Interviewer: The target is an HPr family phosphocarrier protein from Eubacteriales.

Its sequence is: MKEYTYQVKNELGMHARPAGMFVKLAKQSQSVIEIQKGDKKVNVSRLLAVMGMGIRQGDTITLTVDGPDEEQVFPEVQKVCDEIL

The starting binder is: QNAWEAFKEFKNKEEYLEYLKDQIIEFLKDMVEEDEKLSDKNRKEFDKLFDELEKATDIEDFVKVLRKIAKKFSENIDFDFSEDVDEFYKDFQ

Designer: All the structures and binding effects here come from computation, not measurement.

Interviewer: What does F79Y, in a loop of the binder, do?

Designer: It is computed to be favorable, so this design becomes the reference, the one that edits are made on and compared with. Phe79 rests against the target's Val23. Tyrosine keeps that contact, reaches target Lys27 and hydrogen bonds to the backbone of target Ser45, while binder Met31 also meets Lys27. The added hydroxyl probably helps anchor the loop.

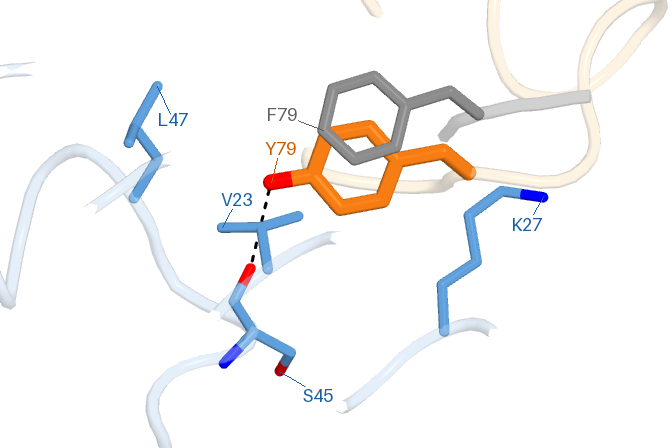
F79Y with target Val23, Lys27, Ser45 and Leu47, showing the old side chain in gray, the new one in orange and target residues in blue. Here and below, any dashes link polar atoms that lie close in one sampled model; the discussion ignores those that don't recur across predictions.

Interviewer: How about E87Q, in the binder's fifth helix?

Designer: That is computed to be about neutral, and the reference keeps Glu87. Both glutamate and glutamine only graze the target's Arg46, so the negative charge seems to contribute little here.

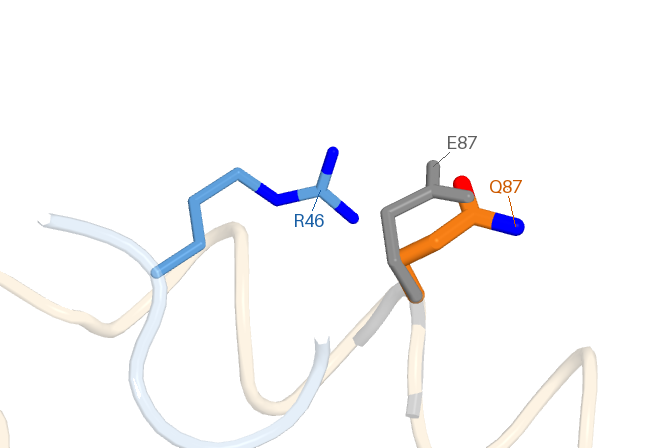
E87Q beside target Arg46.

Interviewer: What happens with Q23L, in the second helix?

Designer: The edit is computed to be unfavorable and is dropped. Binder Gln23 lies against the target's Ala16 and Met51 and hydrogen bonds to the Ala16 backbone. Leucine, which has no polar group to make that bond, retains only the Met51 contact. The binder also shifts on the target, and its Tyr79 parts from target Lys27.

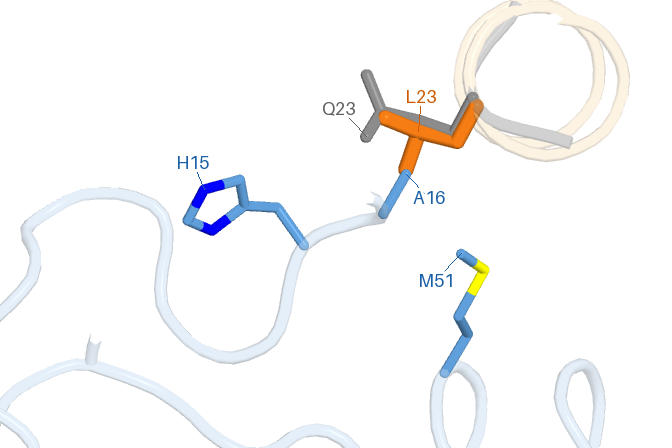
Q23L with target His15, Ala16 and Met51.

Interviewer: And L17M, L20I and Q23L together, all in that helix?

Designer: Together they are computed to be unfavorable, so none is kept. Binder position 17 has no lasting target contact in either form, and Ile20 meets target Met51 as Leu20 does. Leu23 touches target Ala16 but gives up the hydrogen bond and Met51, and binder Met31 loses target Lys27. Q23L is a plausible cause, given its result alone, but the other edits' effects cannot be separated.

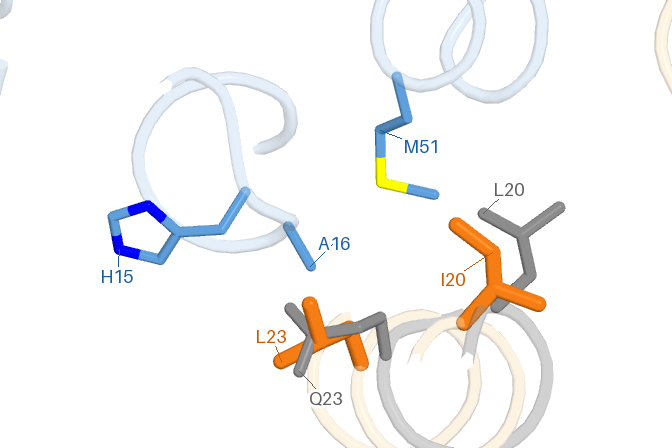
Q23L and L20I with target His15, Ala16 and Met51.

Interviewer: What does L20T do by itself?

Designer: Threonine is computed to be unfavorable there, and Leu20 stays. The leucine sits against the target's Met51, which the smaller, more polar threonine hardly reaches. Farther away, binder Tyr79 loses target Lys27, and binder Asp84 loses its hydrogen bonds to the backbone of target Leu47 and Leu48. Hydrophobic bulk at position 20 may help seat other parts of the interface.

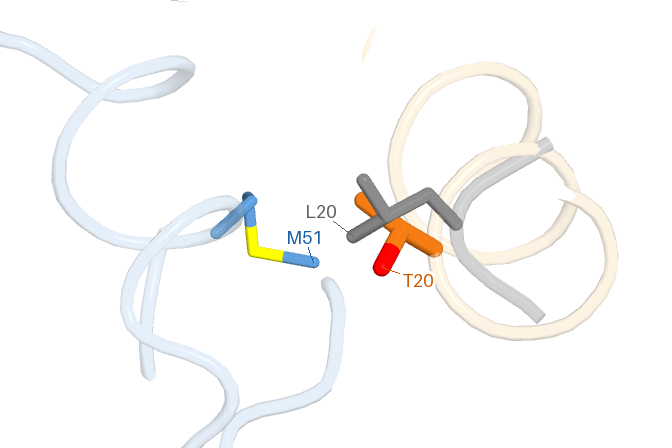
L20T near target Met51, with the old binder laid onto the new pose.

Interviewer: Back in the fifth helix, how does E87L fare?

Designer: It is computed to be unfavorable and is set aside. Leucine brushes the target's Arg46 just as glutamate does, so the contacts don't explain the result. Since glutamine is tolerated, the position may simply prefer a polar side chain.

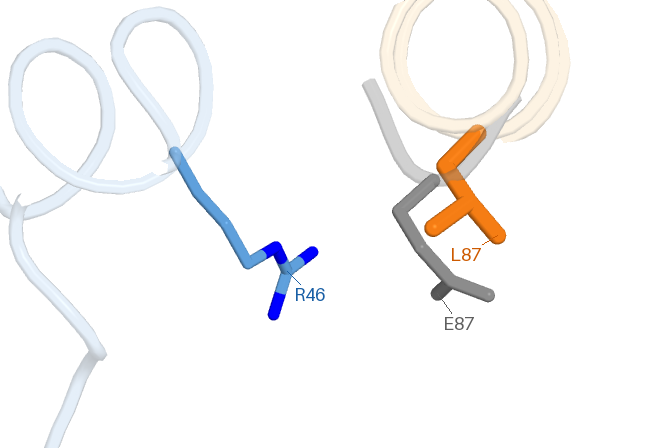
E87L beside target Arg46.

Interviewer: What about Q23K?

Designer: This design is computed to be unfavorable, leaving Gln23 in place. Lysine loses the hydrogen bond to target Ala16 and only skims target Leu12 and Met51. The binder moves: its Tyr16 bonds to the backbone of target Gly52, its Phe27 trades target Val23 for Ala16, and its Met31 leaves target Lys27. A long, charged side chain apparently cannot stand in for glutamine's amide.

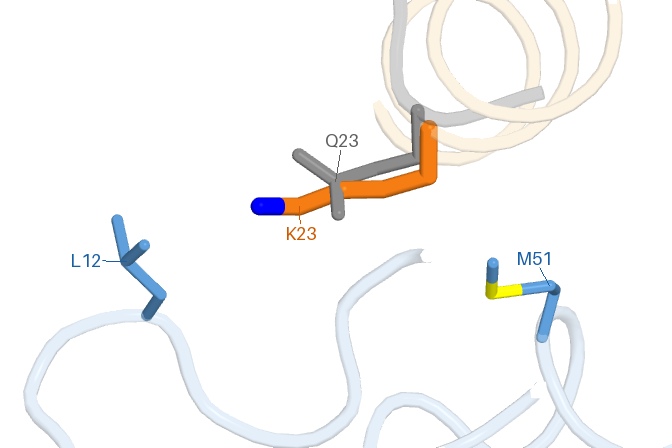
Q23K with target Leu12 and Met51, the old binder overlaid on the new pose.

Interviewer: One turn along the second helix, what comes of F27H?

Designer: Histidine is computed to be unfavorable, so the reference stands. Binder Phe27 covers the target's Gly20, Val23 and Leu47. Histidine stays by Gly20, bonds to its backbone and touches target Arg17, but lets go of Val23 and Leu47. Binder Met31 also loses target Lys27. The new hydrogen bond seems not to repay the lost hydrophobic contact.

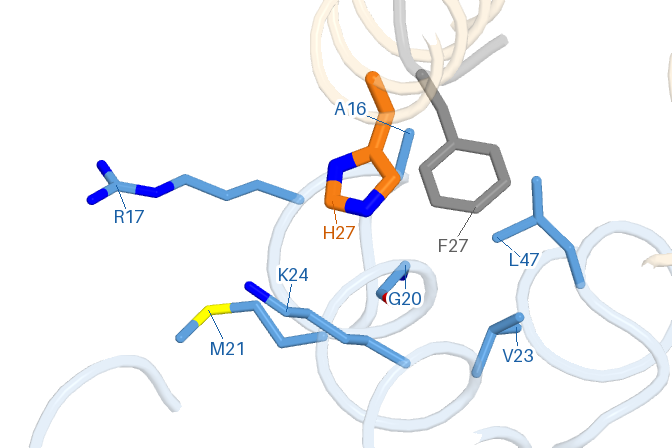
F27H among target Ala16, Arg17, Gly20, Met21, Val23, Lys24 and Leu47.

Interviewer: Suppose A3P, in the first helix, comes with Y16M and Q23L in the second?

Designer: That combination is computed to be unfavorable and is not carried forward. Pro3 loses alanine's contact with target Gly52, and Met16 loses tyrosine's light touch on target Met51 and Gly52. Leu23 lacks the bond to target Ala16 and scarcely reaches Met51. As the binder shifts, its Ile24 gains Met51, its Phe27 moves from target Gly20 and Val23 to His15 and Ala16, and its Glu9 loses a salt bridge to target Arg56. No single edit can take the blame.

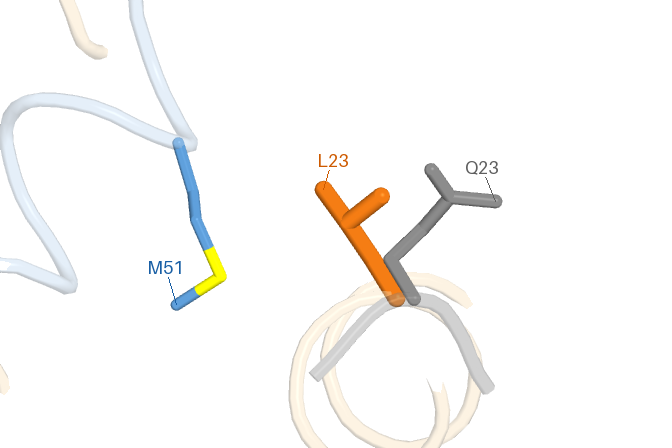
Q23L near target Met51, with the old binder superimposed on the new pose.

Interviewer: And A3F alone?

Designer: The computed effect is roughly neutral, so Ala3 remains. Alanine sits against the target's Gly52, whereas phenylalanine only brushes it and binder Ala6 takes up the contact. The large ring appears to find nothing extra to hold.

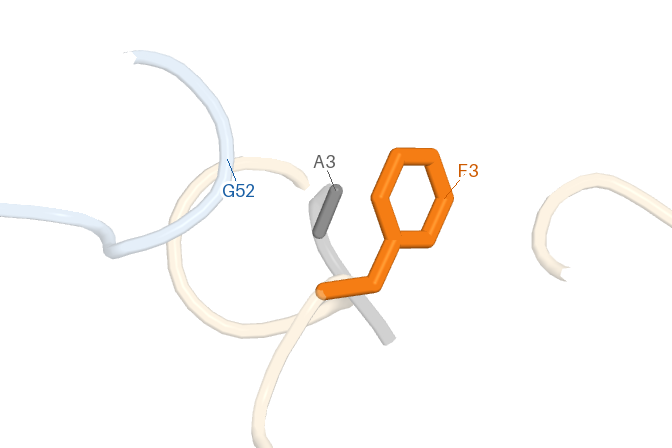
A3F beside target Gly52.

Interviewer: How do L20I and V32M in the second helix do with D47K in the third?

Designer: They are computed to be favorable as a set, and all three enter the reference. Where Leu20 rests on the target's Met51, Ile20 lightly touches both Met51 and Leu48. Binder positions 32 and 47 make no persistent target contact before or after. Elsewhere, binder Ile24 gains target Leu47 and binder Glu26 gains target Ala16. The second helix may settle more snugly, but which edit is responsible is unknown.

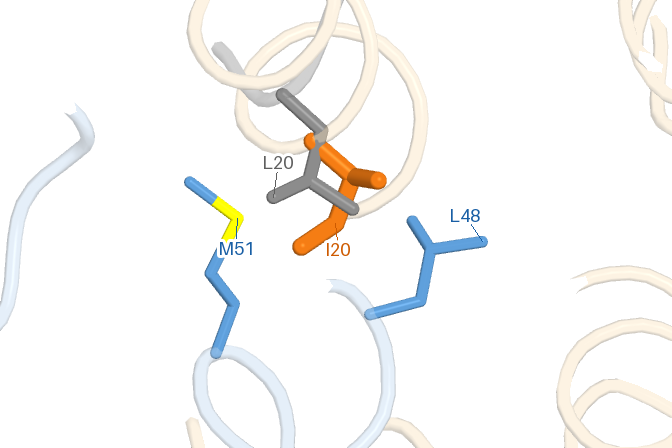
L20I with target Leu48 and Met51.

Interviewer: What does Q23L do on this reference?

Designer: Here it is computed to be strongly unfavorable, and it is discarded. Leucine holds on to target Met51 but loses both the contact with target Ala16 and the bond to its backbone. Binder Ala3 gains contact with target Gly52, which is apparently too little to compensate.

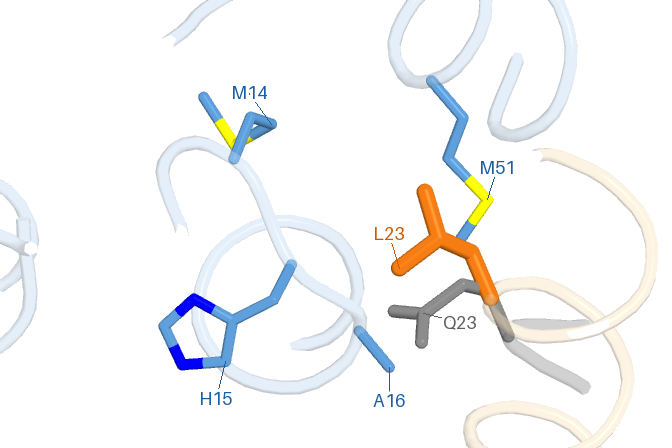
Q23L with target Met14, His15, Ala16 and Met51.

Interviewer: How does F27V turn out?

Designer: Valine is computed to be favorable and joins the reference. It keeps phenylalanine's contacts with the target's Gly20 and Leu47 and exchanges Val23 for Ala16. Binder Met31 now covers target Val23, while binder Tyr19 meets target Met51 and binder Val85 meets target Leu48. Unlike histidine, valine keeps this spot nonpolar, and its smaller size may let the surrounding surfaces draw closer.

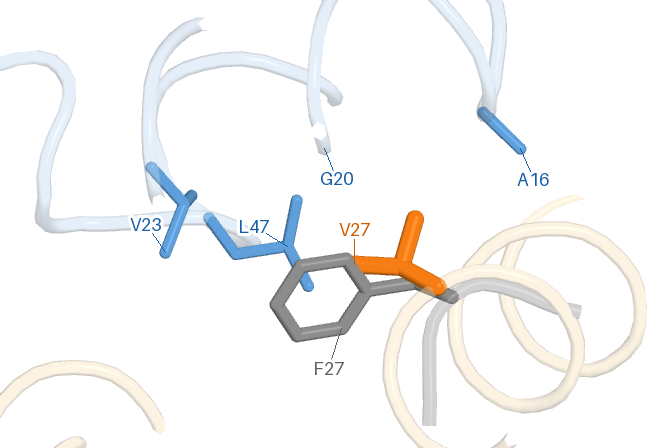
F27V with target Ala16, Gly20, Val23 and Leu47.

Interviewer: And L28V, right next to it?

Designer: That one is computed to be unfavorable by a wide margin, so Leu28 is retained. Leucine makes only glancing contact with the target's Leu47, and valine makes none that lasts. So small a loss hardly explains so large an effect. Leucine may support the binder's own core, and valine is generally less suited to a helix.

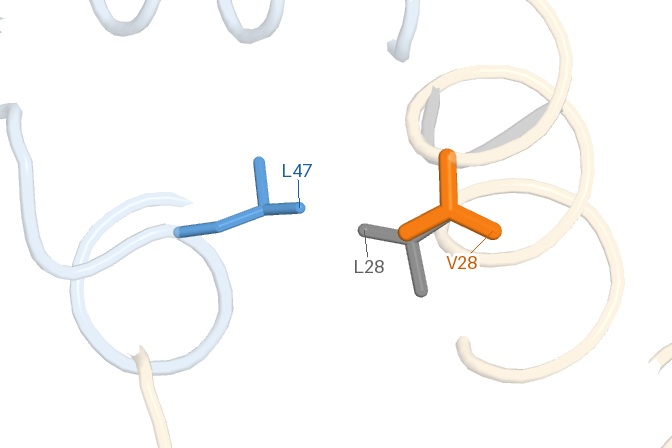
L28V near target Leu47.

Interviewer: What about E34R in the second helix, Y79M in the loop and F88Y in the fifth helix?

Designer: The design is computed to be strongly unfavorable, and the reference is unchanged. Binder Glu34 forms a salt bridge with target Lys24, whereas arginine puts a positive charge beside that lysine. Met79 keeps target Val23 but loses Lys27 and the bond to the Ser45 backbone. Tyr88 lies against target Leu48 as phenylalanine does. Binder Tyr19 and Ile24 also lose target Met51 and Leu47, respectively. Charge repulsion and the lost loop bond are likely contributors, though neither is isolated here.

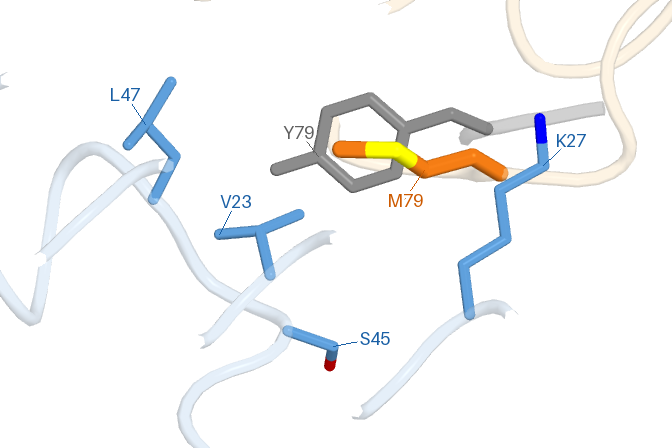
Y79M with target Val23, Lys27, Ser45 and Leu47.

Interviewer: With Val27 in the binder, what is the effect of Q23L?

Designer: It is computed to be unfavorable, and Gln23 stays. This time leucine keeps the target's Ala16 and Met51 and adds His15, yet it cannot bond to the Ala16 backbone. Binder Ile24 gains Met51 as binder Tyr19 loses it, and binder Val27 loses target Gly20. The result suggests that nonpolar contact cannot replace that hydrogen bond.

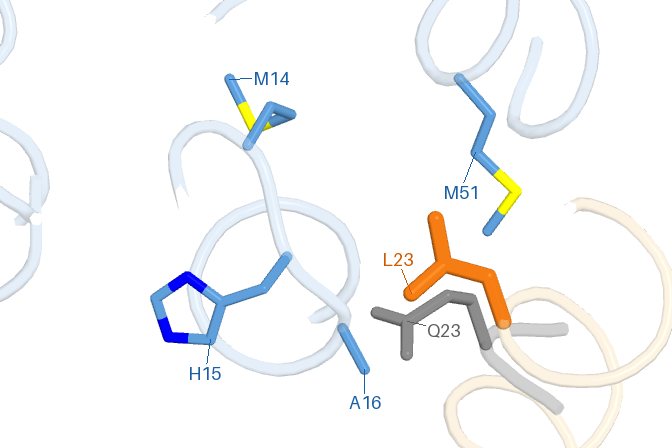
Q23L alongside target Met14, His15, Ala16 and Met51.

Interviewer: Which design comes out best overall?

Designer: The one carrying F79Y, L20I, V32M, D47K and F27V. It is computed to be far more favorable than the start, and its interface is predicted with confidence.

Its sequence is: QNAWEAFKEFKNKEEYLEYIKDQIIEVLKDMMEEDEKLSDKNRKEFKKLFDELEKATDIEDFVKVLRKIAKKFSENIDYDFSEDVDEFYKDFQ

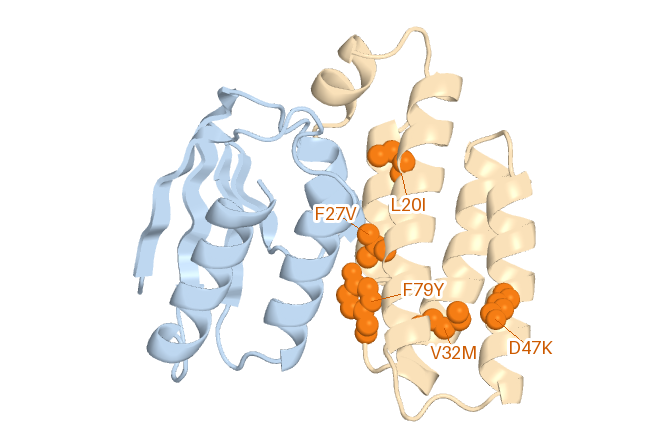
The whole final complex, with the target pale blue, the binder pale orange and side chains that differ from the start as orange spheres.

Interviewer: So what does this target want from a binder?

Designer: The predictions favor nonpolar cover over the target's Ala16, Gly20, Val23, Leu47, Leu48 and Met51, supplied by the binder's Tyr19, Ile24, Val27, Met31, Val85 and Phe88. At binder position 27, a compact valine does better than phenylalanine. Position 20 suits leucine or isoleucine, and position 28 prefers leucine to valine despite little target contact.

They also favor hydrogen bonds to the target's backbone, from the amide of binder Gln23 to Ala16 and from the hydroxyl of binder Tyr79 to Ser45. Binder Asp84 bonds to the backbone of target Leu47, Leu48 and Ala49 and pairs with Arg46, while binder Glu34 and Glu9 pair with target Lys24 and Arg56. These acidic residues look worth keeping, although none is edited alone.

The changes the predictions argue against in the binder are leucine or lysine at 23, threonine at 20, histidine at 27, valine at 28, leucine at 87 and, less certainly, a positive charge facing the target's Lys24.